User: The target is a VRR-NUC domain-containing protein, and the binder is a nanobody.

Target sequence: MTTPEGQNTLFLKQACKKLGITAFKLGFEGTVGAPDWLLMRDGRHILIELKAKKGRLSPQQQRMIRTLEDEGAFEVFVCHDTDSIKTAICWGLFGGVNVTRDL

Starting nanobody: QVQLQESGGGLVQAGGSLRLSCTTSGRGSGRLLVSWFRQAPGEEREFVGAILWFPGRDYYADSVKGRFTISRDNAKNTFYLQMNSLKTEDTAVYYCAAQQFIVNLDKPESMFYWGQGTQVTVSS

Folding the sequences together gives this model.
Amino acid sequence: MTTPEGQNTLFLKQACKKLGITAFKLGFEGTVGAPDWLLMRDGRHILIELKAKKGRLSPQQQRMIRTLEDEGAFEVFVCHDTDSIKTAICWGLFGGVNVTRDL
Amino acid sequence: QVQLQESGGGLVQAGGSLRLSCTTSGRGSGRLLVSWFRQAPGEEREFVGAILWFPGRDYYADSVKGRFTISRDNAKNTFYLQMNSLKTEDTAVYYCAAQQFIVNLDKPESMFYWGQGTQVTVSS
Repeated sequence: MTTPEGQNTLFLKQACKKLGITAFKLGFEGTVGAPDWLLMRDGRHILIELKAKKGRLSPQQQRMIRTLEDEGAFEVFVCHDTDSIKTAICWGLFGGVNVTRDL
Repeated sequence: QVQLQESGGGLVQAGGSLRLSCTTSGRGSGRLLVSWFRQAPGEEREFVGAILWFPGRDYYADSVKGRFTISRDNAKNTFYLQMNSLKTEDTAVYYCAAQQFIVNLDKPESMFYWGQGTQVTVSS
């Protein structure tokens, strides 16, 4: 039996494989609150903070996301279900085209 | 507390143009992702478009792509929805909504703050 976060991780990985998205699980040594995933395709990239369910970000997560946005110009999506993962992929990497219909 | 207020709604003939404004105010720092939604009578709120704080990162529903443009003026704390080539199907109450961190662009339940709405009526 998989946890809700484990189910979201599996969906993310399978979606990336099917759609040709390069995905890396991230670990920022010495930092707290870093996003979990880097997704890249065709010269575009996004970061994903993957949550088990809808909820608040910790203060550390909020600060890290703002730093990444302000200083790195990263787009960081907070995903807690398959629909929010689809949103991140479609809008962040495919310009709003719904490429997730068959997932 | 962040507050959003829409303005600029009204009656316009089909084929016409209208610009809506969403002014942000109040205490509460951090960047806002602003999304526009609309709601016709008896229907659910529908996503219209969103602008991220980075240049060139604006998104639109298919039904309005090419006709509507979102922009912002940071000096005036205002986001705009420019609506061109209006159709009777665009008749709705238009809302601006905001979140501080991107959960998604197009789900009303993800928005932290809402304006009161402004009516747009497109006559044939």

Which part of the target is the site?

Expert: It spans a strand around target Val76 to Cys79, the adjoining loops, and helical stretches around Gln62 to Asp70 and Asp83 to Gly92. Numbering is sequential along each chain, with no antibody scheme. All structures and outcomes here are computed, and none has been checked by experiment. Each candidate changes the template, meaning the best nanobody so far.

User: What does p.Arg31Ser do in CDR1?

Expert: The starting nanobody has no reliable pose, so its residues, including Arg31, have no assignable partners. The modelled interaction gets weaker. The serine variant is also unplaced, leaving the cause open.

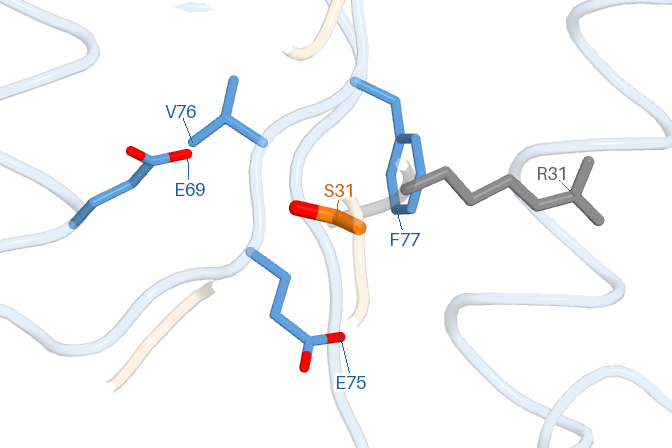
Close-up of p.Arg31Ser, old binder laid onto the new pose, with the old side chain gray, the new orange, and target Glu69, Glu75, Val76 and Phe77 blue. Here and below, any dashes link polar atoms that lie close in one sampled model; the discussion ignores those that don't recur across predictions.

User: And p.Gly30Ala in CDR1 with p.Leu105Thr in CDR3?

Expert: Neither original residue has known contacts. The pair is predicted to be deleterious. The pose stays uncertain, and the two effects cannot be separated.

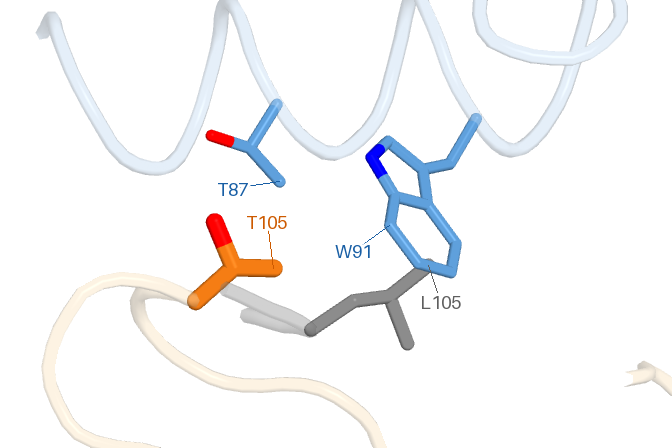
The p.Leu105Thr change with target Thr87 and Trp91.

User: What about p.Arg57Glu in CDR2?

Expert: This reverses the charge of an arginine whose partners are undetermined. It weakens the modelled interaction, with no dependable structure to show why.

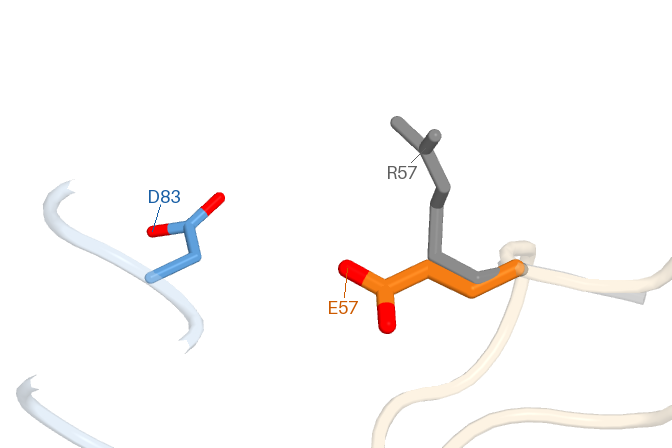
The p.Arg57Glu change with target Asp83, old binder laid onto the new pose.

User: How does p.Arg31Tyr fare?

Expert: An aromatic ring replaces the unplaced CDR1 arginine, and the prediction is deleterious. No trustworthy contacts emerge, but losses with both serine and tyrosine suggest that arginine's charge or reach matters.

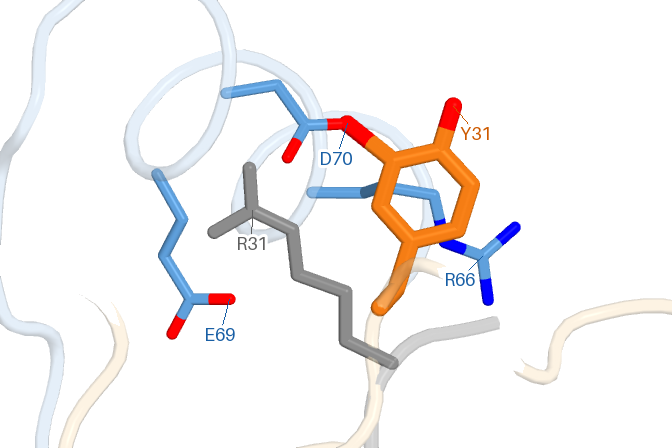
The p.Arg31Tyr change with target Arg66, Glu69 and Asp70.

User: And p.Arg57Ser?

Expert: Arg57, still without defined partners, becomes small and uncharged. The modelled interaction gets weaker, and placement remains unclear. Since removing and reversing the charge both cost something, this position may prefer a positive side chain.

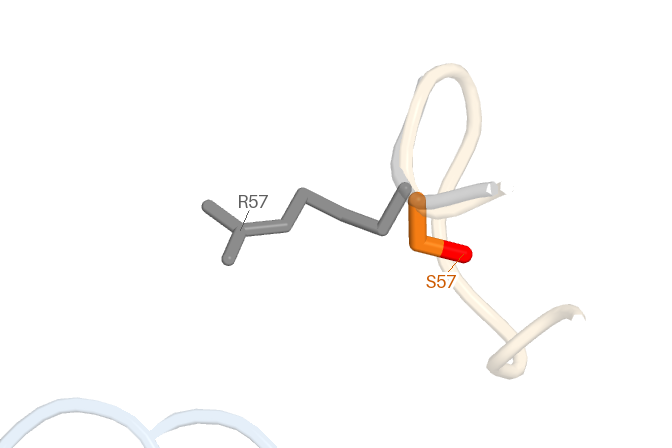
The p.Arg57Ser change, old binder laid onto the new pose, with no target residue near enough to draw.

User: What happens with p.Asp106Ser in CDR3?

Expert: What Asp106 touches is unknown here. The change is predicted to be neutral, so the template stays. The pose is unresolved, though the acid seems dispensable in this background.

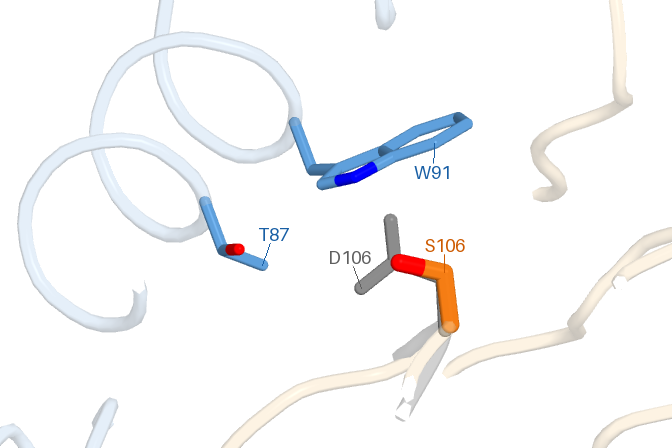
The p.Asp106Ser change with target Thr87 and Trp91.

User: And p.Ser110Arg, also in CDR3?

Expert: A long cation replaces a serine with no established contacts. This is predicted to be deleterious, for reasons the uncertain structure cannot supply.

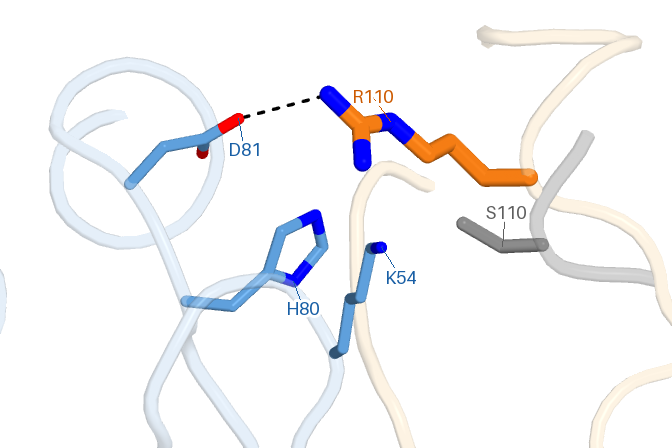
The p.Ser110Arg change with target Lys54, His80 and Asp81.

User: What does p.Phe54Val do in CDR2?

Expert: Phe54 has no assignable partners either. With valine, the modelled interaction gets stronger, and this candidate becomes the template. The nanobody now has a credible pose, with Val54 resting against target Glu69 and Ala73. A compact, branched side chain probably fits this helix-to-loop junction better than a ring.

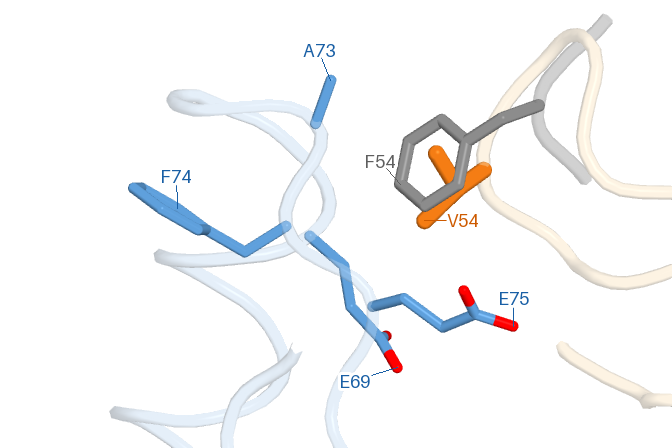
The p.Phe54Val change with target Glu69, Ala73, Phe74 and Glu75.

User: How about p.Tyr59Asn with p.Asn104Glu?

Expert: In CDR2, Tyr59 hydrogen-bonds to target Glu75 and lies against target Trp91. In CDR3, Asn104 contacts target Ser84 and hydrogen-bonds to target Thr87. The modelled interaction gets much weaker, and the pose becomes unreliable. Losing the ring or adding an acid near target Asp83 could be responsible, but neither change is isolated.

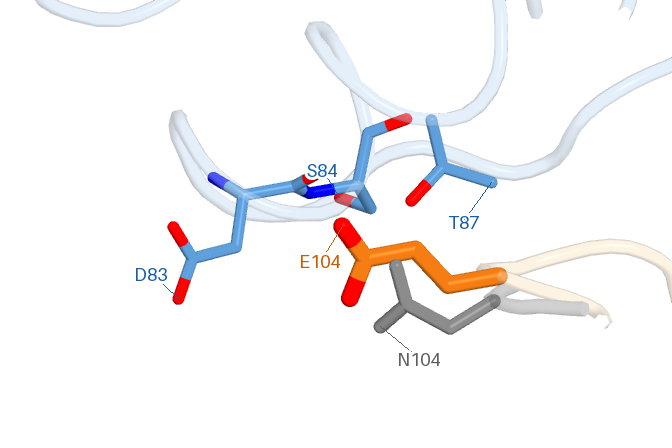
The p.Asn104Glu change, overlaid on the earlier pose, with target Asp83, Ser84 and Thr87.

User: What about p.Asp106Pro?

Expert: Asp106 touches target Trp91 and hydrogen-bonds to it. Proline is predicted to be strongly deleterious on this template, leaving no dependable pose. It removes a hydrogen-bonding side chain and restricts the backbone, which this particular interface may be unable to absorb.

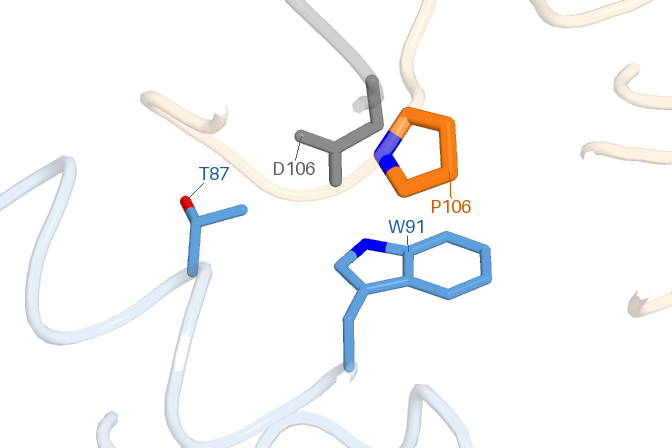
The p.Asp106Pro change with target Thr87 and Trp91.

User: And p.Val103Ile in CDR3?

Expert: Val103 only grazes target Val78, His80, Ser84 and Thr87. Isoleucine makes the modelled interaction weaker, and its contacts cannot be assigned. Light contact need not mean spare room: the extra carbon may disturb how the loop sits.

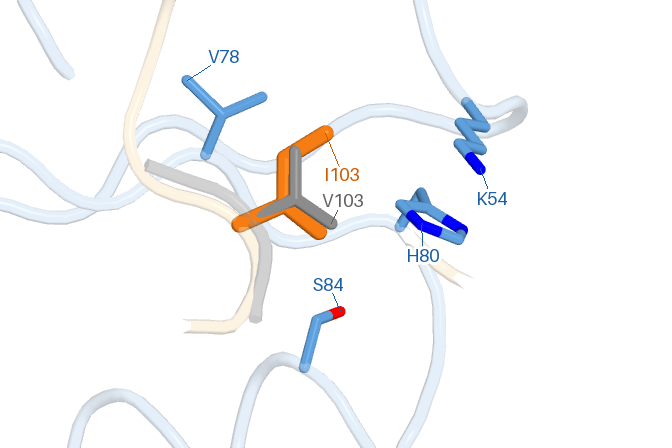
The p.Val103Ile change with target Lys54, Val78, His80 and Ser84.

User: What follows from p.Leu105Gln?

Expert: Leu105 leans on target Trp91. The prediction is strongly deleterious, and the nanobody loses its defined placement. A polar amide is probably a poor substitute for leucine against the indole ring.

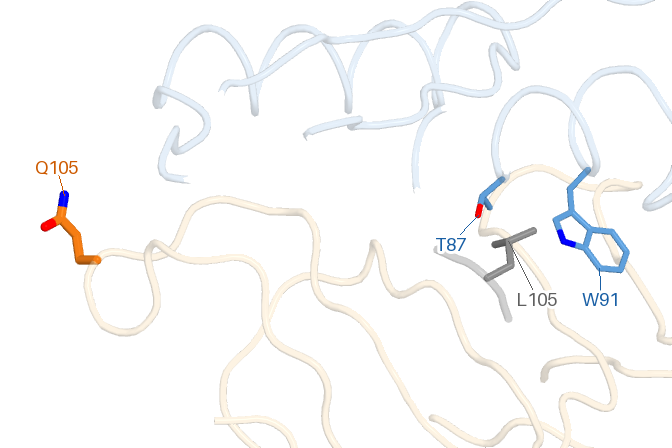
The p.Leu105Gln change, overlaid on the earlier pose, with target Thr87 and Trp91.

User: How does p.Arg57His compare?

Expert: Arg57 lies against target Glu75, forms a salt bridge with it and hydrogen-bonds to the backbone of target Gly92, although the positive target Arg44 is close. With histidine the modelled interaction gets far weaker, and no pose is reliable. Histidine is shorter and mostly uncharged, so, like serine and glutamate, it probably cannot replace that salt bridge.

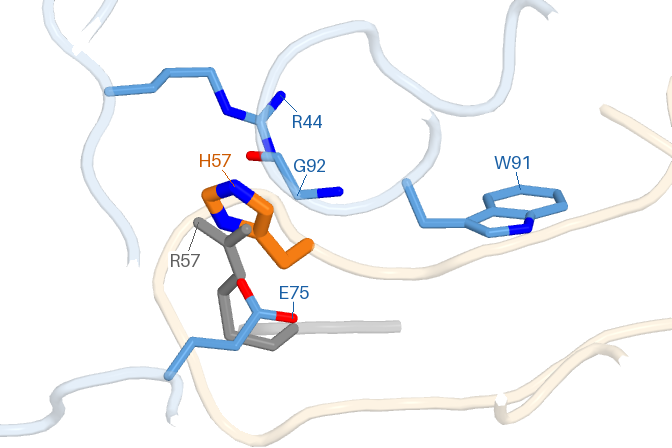
The p.Arg57His change, overlaid on the earlier pose, with target Arg44, Glu75, Trp91 and Gly92.

User: What about p.Phe101Gly with p.Asp106Leu, both in CDR3?

Expert: Phe101 nestles against target Leu57, Gln62, Ile65 and Arg66, while Asp106 engages target Trp91. Together the changes are predicted to be highly deleterious, with the pose unresolved. Glycine would vacate a broad contact patch and loosen the loop, but the leucine may also contribute.

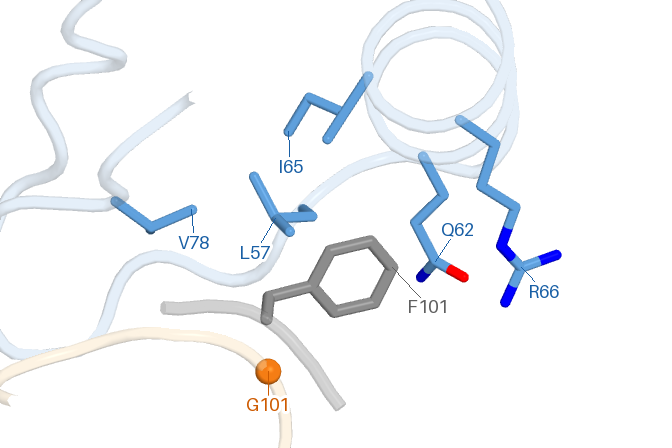
The p.Phe101Gly change, overlaid on the earlier pose, with target Leu57, Gln62, Ile65, Arg66 and Val78.

User: And p.Val54Trp?

Expert: Val54 sits against target Glu69 and Ala73. The modelled interaction gets weaker, and placement is uncertain again. Tryptophan and phenylalanine both trail valine, suggesting that aromatic bulk fits poorly here.

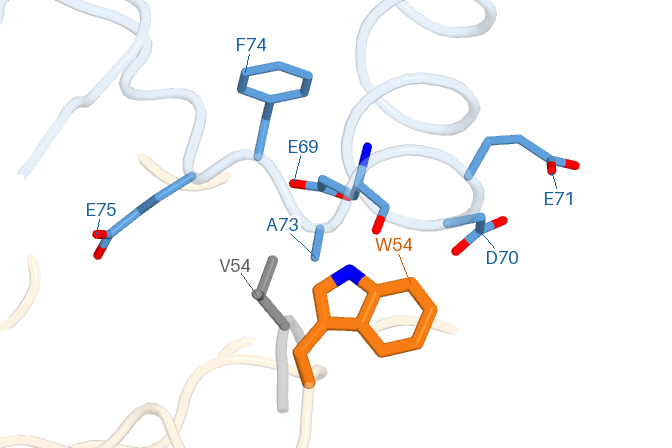
The p.Val54Trp change, overlaid on the earlier pose, with target residues including Glu69, Ala73, Phe74 and Glu75.

User: What does p.Tyr59Gln do?

Expert: Tyr59 links target Glu75, through a hydrogen bond, with target Trp91, through packing. Glutamine is predicted to be strongly deleterious and gives no credible pose. It can hydrogen-bond, but probably lacks the reach and flat surface to serve both partners.

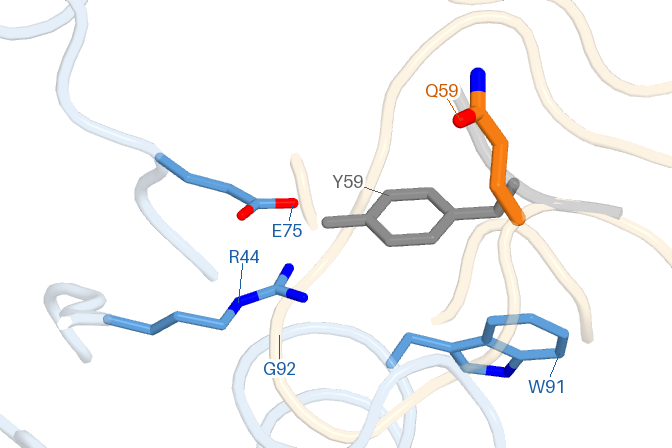
The p.Tyr59Gln change, overlaid on the earlier pose, with target Arg44, Glu75, Trp91 and Gly92.

User: How about p.Leu33His with p.Val54Ile?

Expert: Leu33 in CDR1 makes no consistent target contact, and Val54 touches target Glu69 and Ala73. The modelled interaction gets much stronger, so both changes enter the template. His33 hydrogen-bonds to target Glu69, while Ile54 keeps valine's contacts and adds target Phe74 and Glu75. The new polar bond and wider packing may both help, though their shares are unknown.

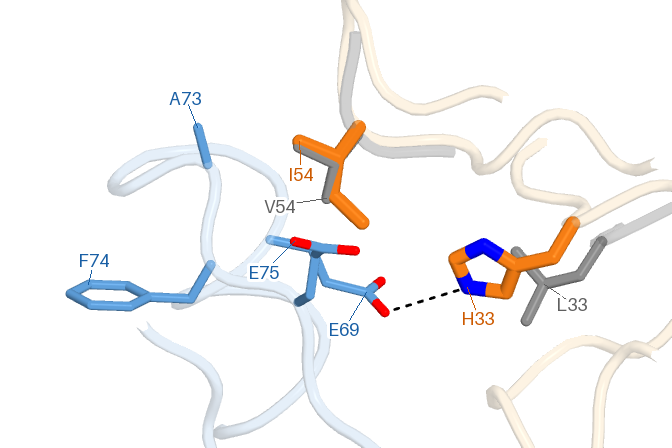
The p.Val54Ile and p.Leu33His changes with target Glu69, Ala73, Phe74 and Glu75.

User: And p.Asp106Pro on this template?

Expert: Asp106 still contacts and hydrogen-bonds to target Trp91. Here proline is predicted to be beneficial, and it is carried forward. Pro106 rests on target Thr87 and Trp91. Nearby, the binder's Asn104 gives up its hydrogen bond to target Thr87, but gains a backbone-to-backbone bond with target Val78 and bonds to the backbone and side chain of target His80.

Proline may shape CDR3 to sit better along the strand. The same change is strongly deleterious in the earlier prediction, so its benefit apparently depends on His33, Ile54 or both.

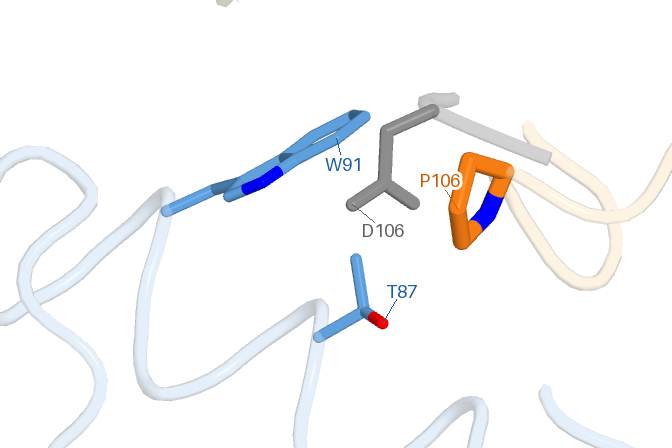
The p.Asp106Pro change with target Thr87 and Trp91.

User: Which candidate is best overall?

Expert: The one carrying p.Leu33His, p.Phe54Ile and p.Asp106Pro relative to the start. Its modelled interaction is much stronger, and its interface is confidently predicted.

Its sequence: QVQLQESGGGLVQAGGSLRLSCTTSGRGSGRLHVSWFRQAPGEEREFVGAILWIPGRDYYADSVKGRFTISRDNAKNTFYLQMNSLKTEDTAVYYCAAQQFIVNLPKPESMFYWGQGTQVTVSS

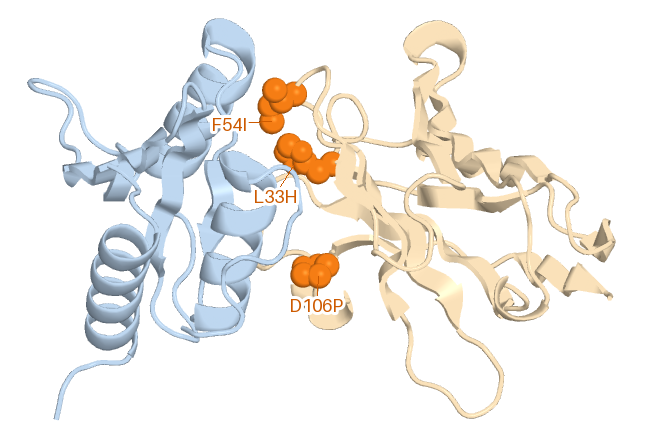
The whole final complex, target pale blue and binder pale orange, with side chains that differ from the start as orange spheres.

User: What does this target want from a binder?

Expert: The predictions favor positive charges and hydrogen-bond donors facing its acids. Binder Arg31 forms salt bridges with target Glu69 and Asp70, which also accept hydrogen bonds from binder His33 and Trp53, respectively. Binder Arg57 and Tyr59 engage target Glu75, beside a branched aliphatic residue at binder position 54.

They also favor hydrophobic packing on both sides of the strand: binder Phe101 against target Leu57 and Ile65, and binder Phe47, Tyr59, Leu105 and Pro106 around target Trp91. Between these patches, binder Ile102 and Asn104 make backbone hydrogen bonds with target Val78, flanking a compact Val103.

In the binder, the predictions argue against replacing either of those arginines, putting aromatics at 54, removing the ring at 59, enlarging 103 or making 105 polar. They favor proline at 106 only in the template with His33 and Ile54, so a change is worth reassessing once the rest of the interface shifts.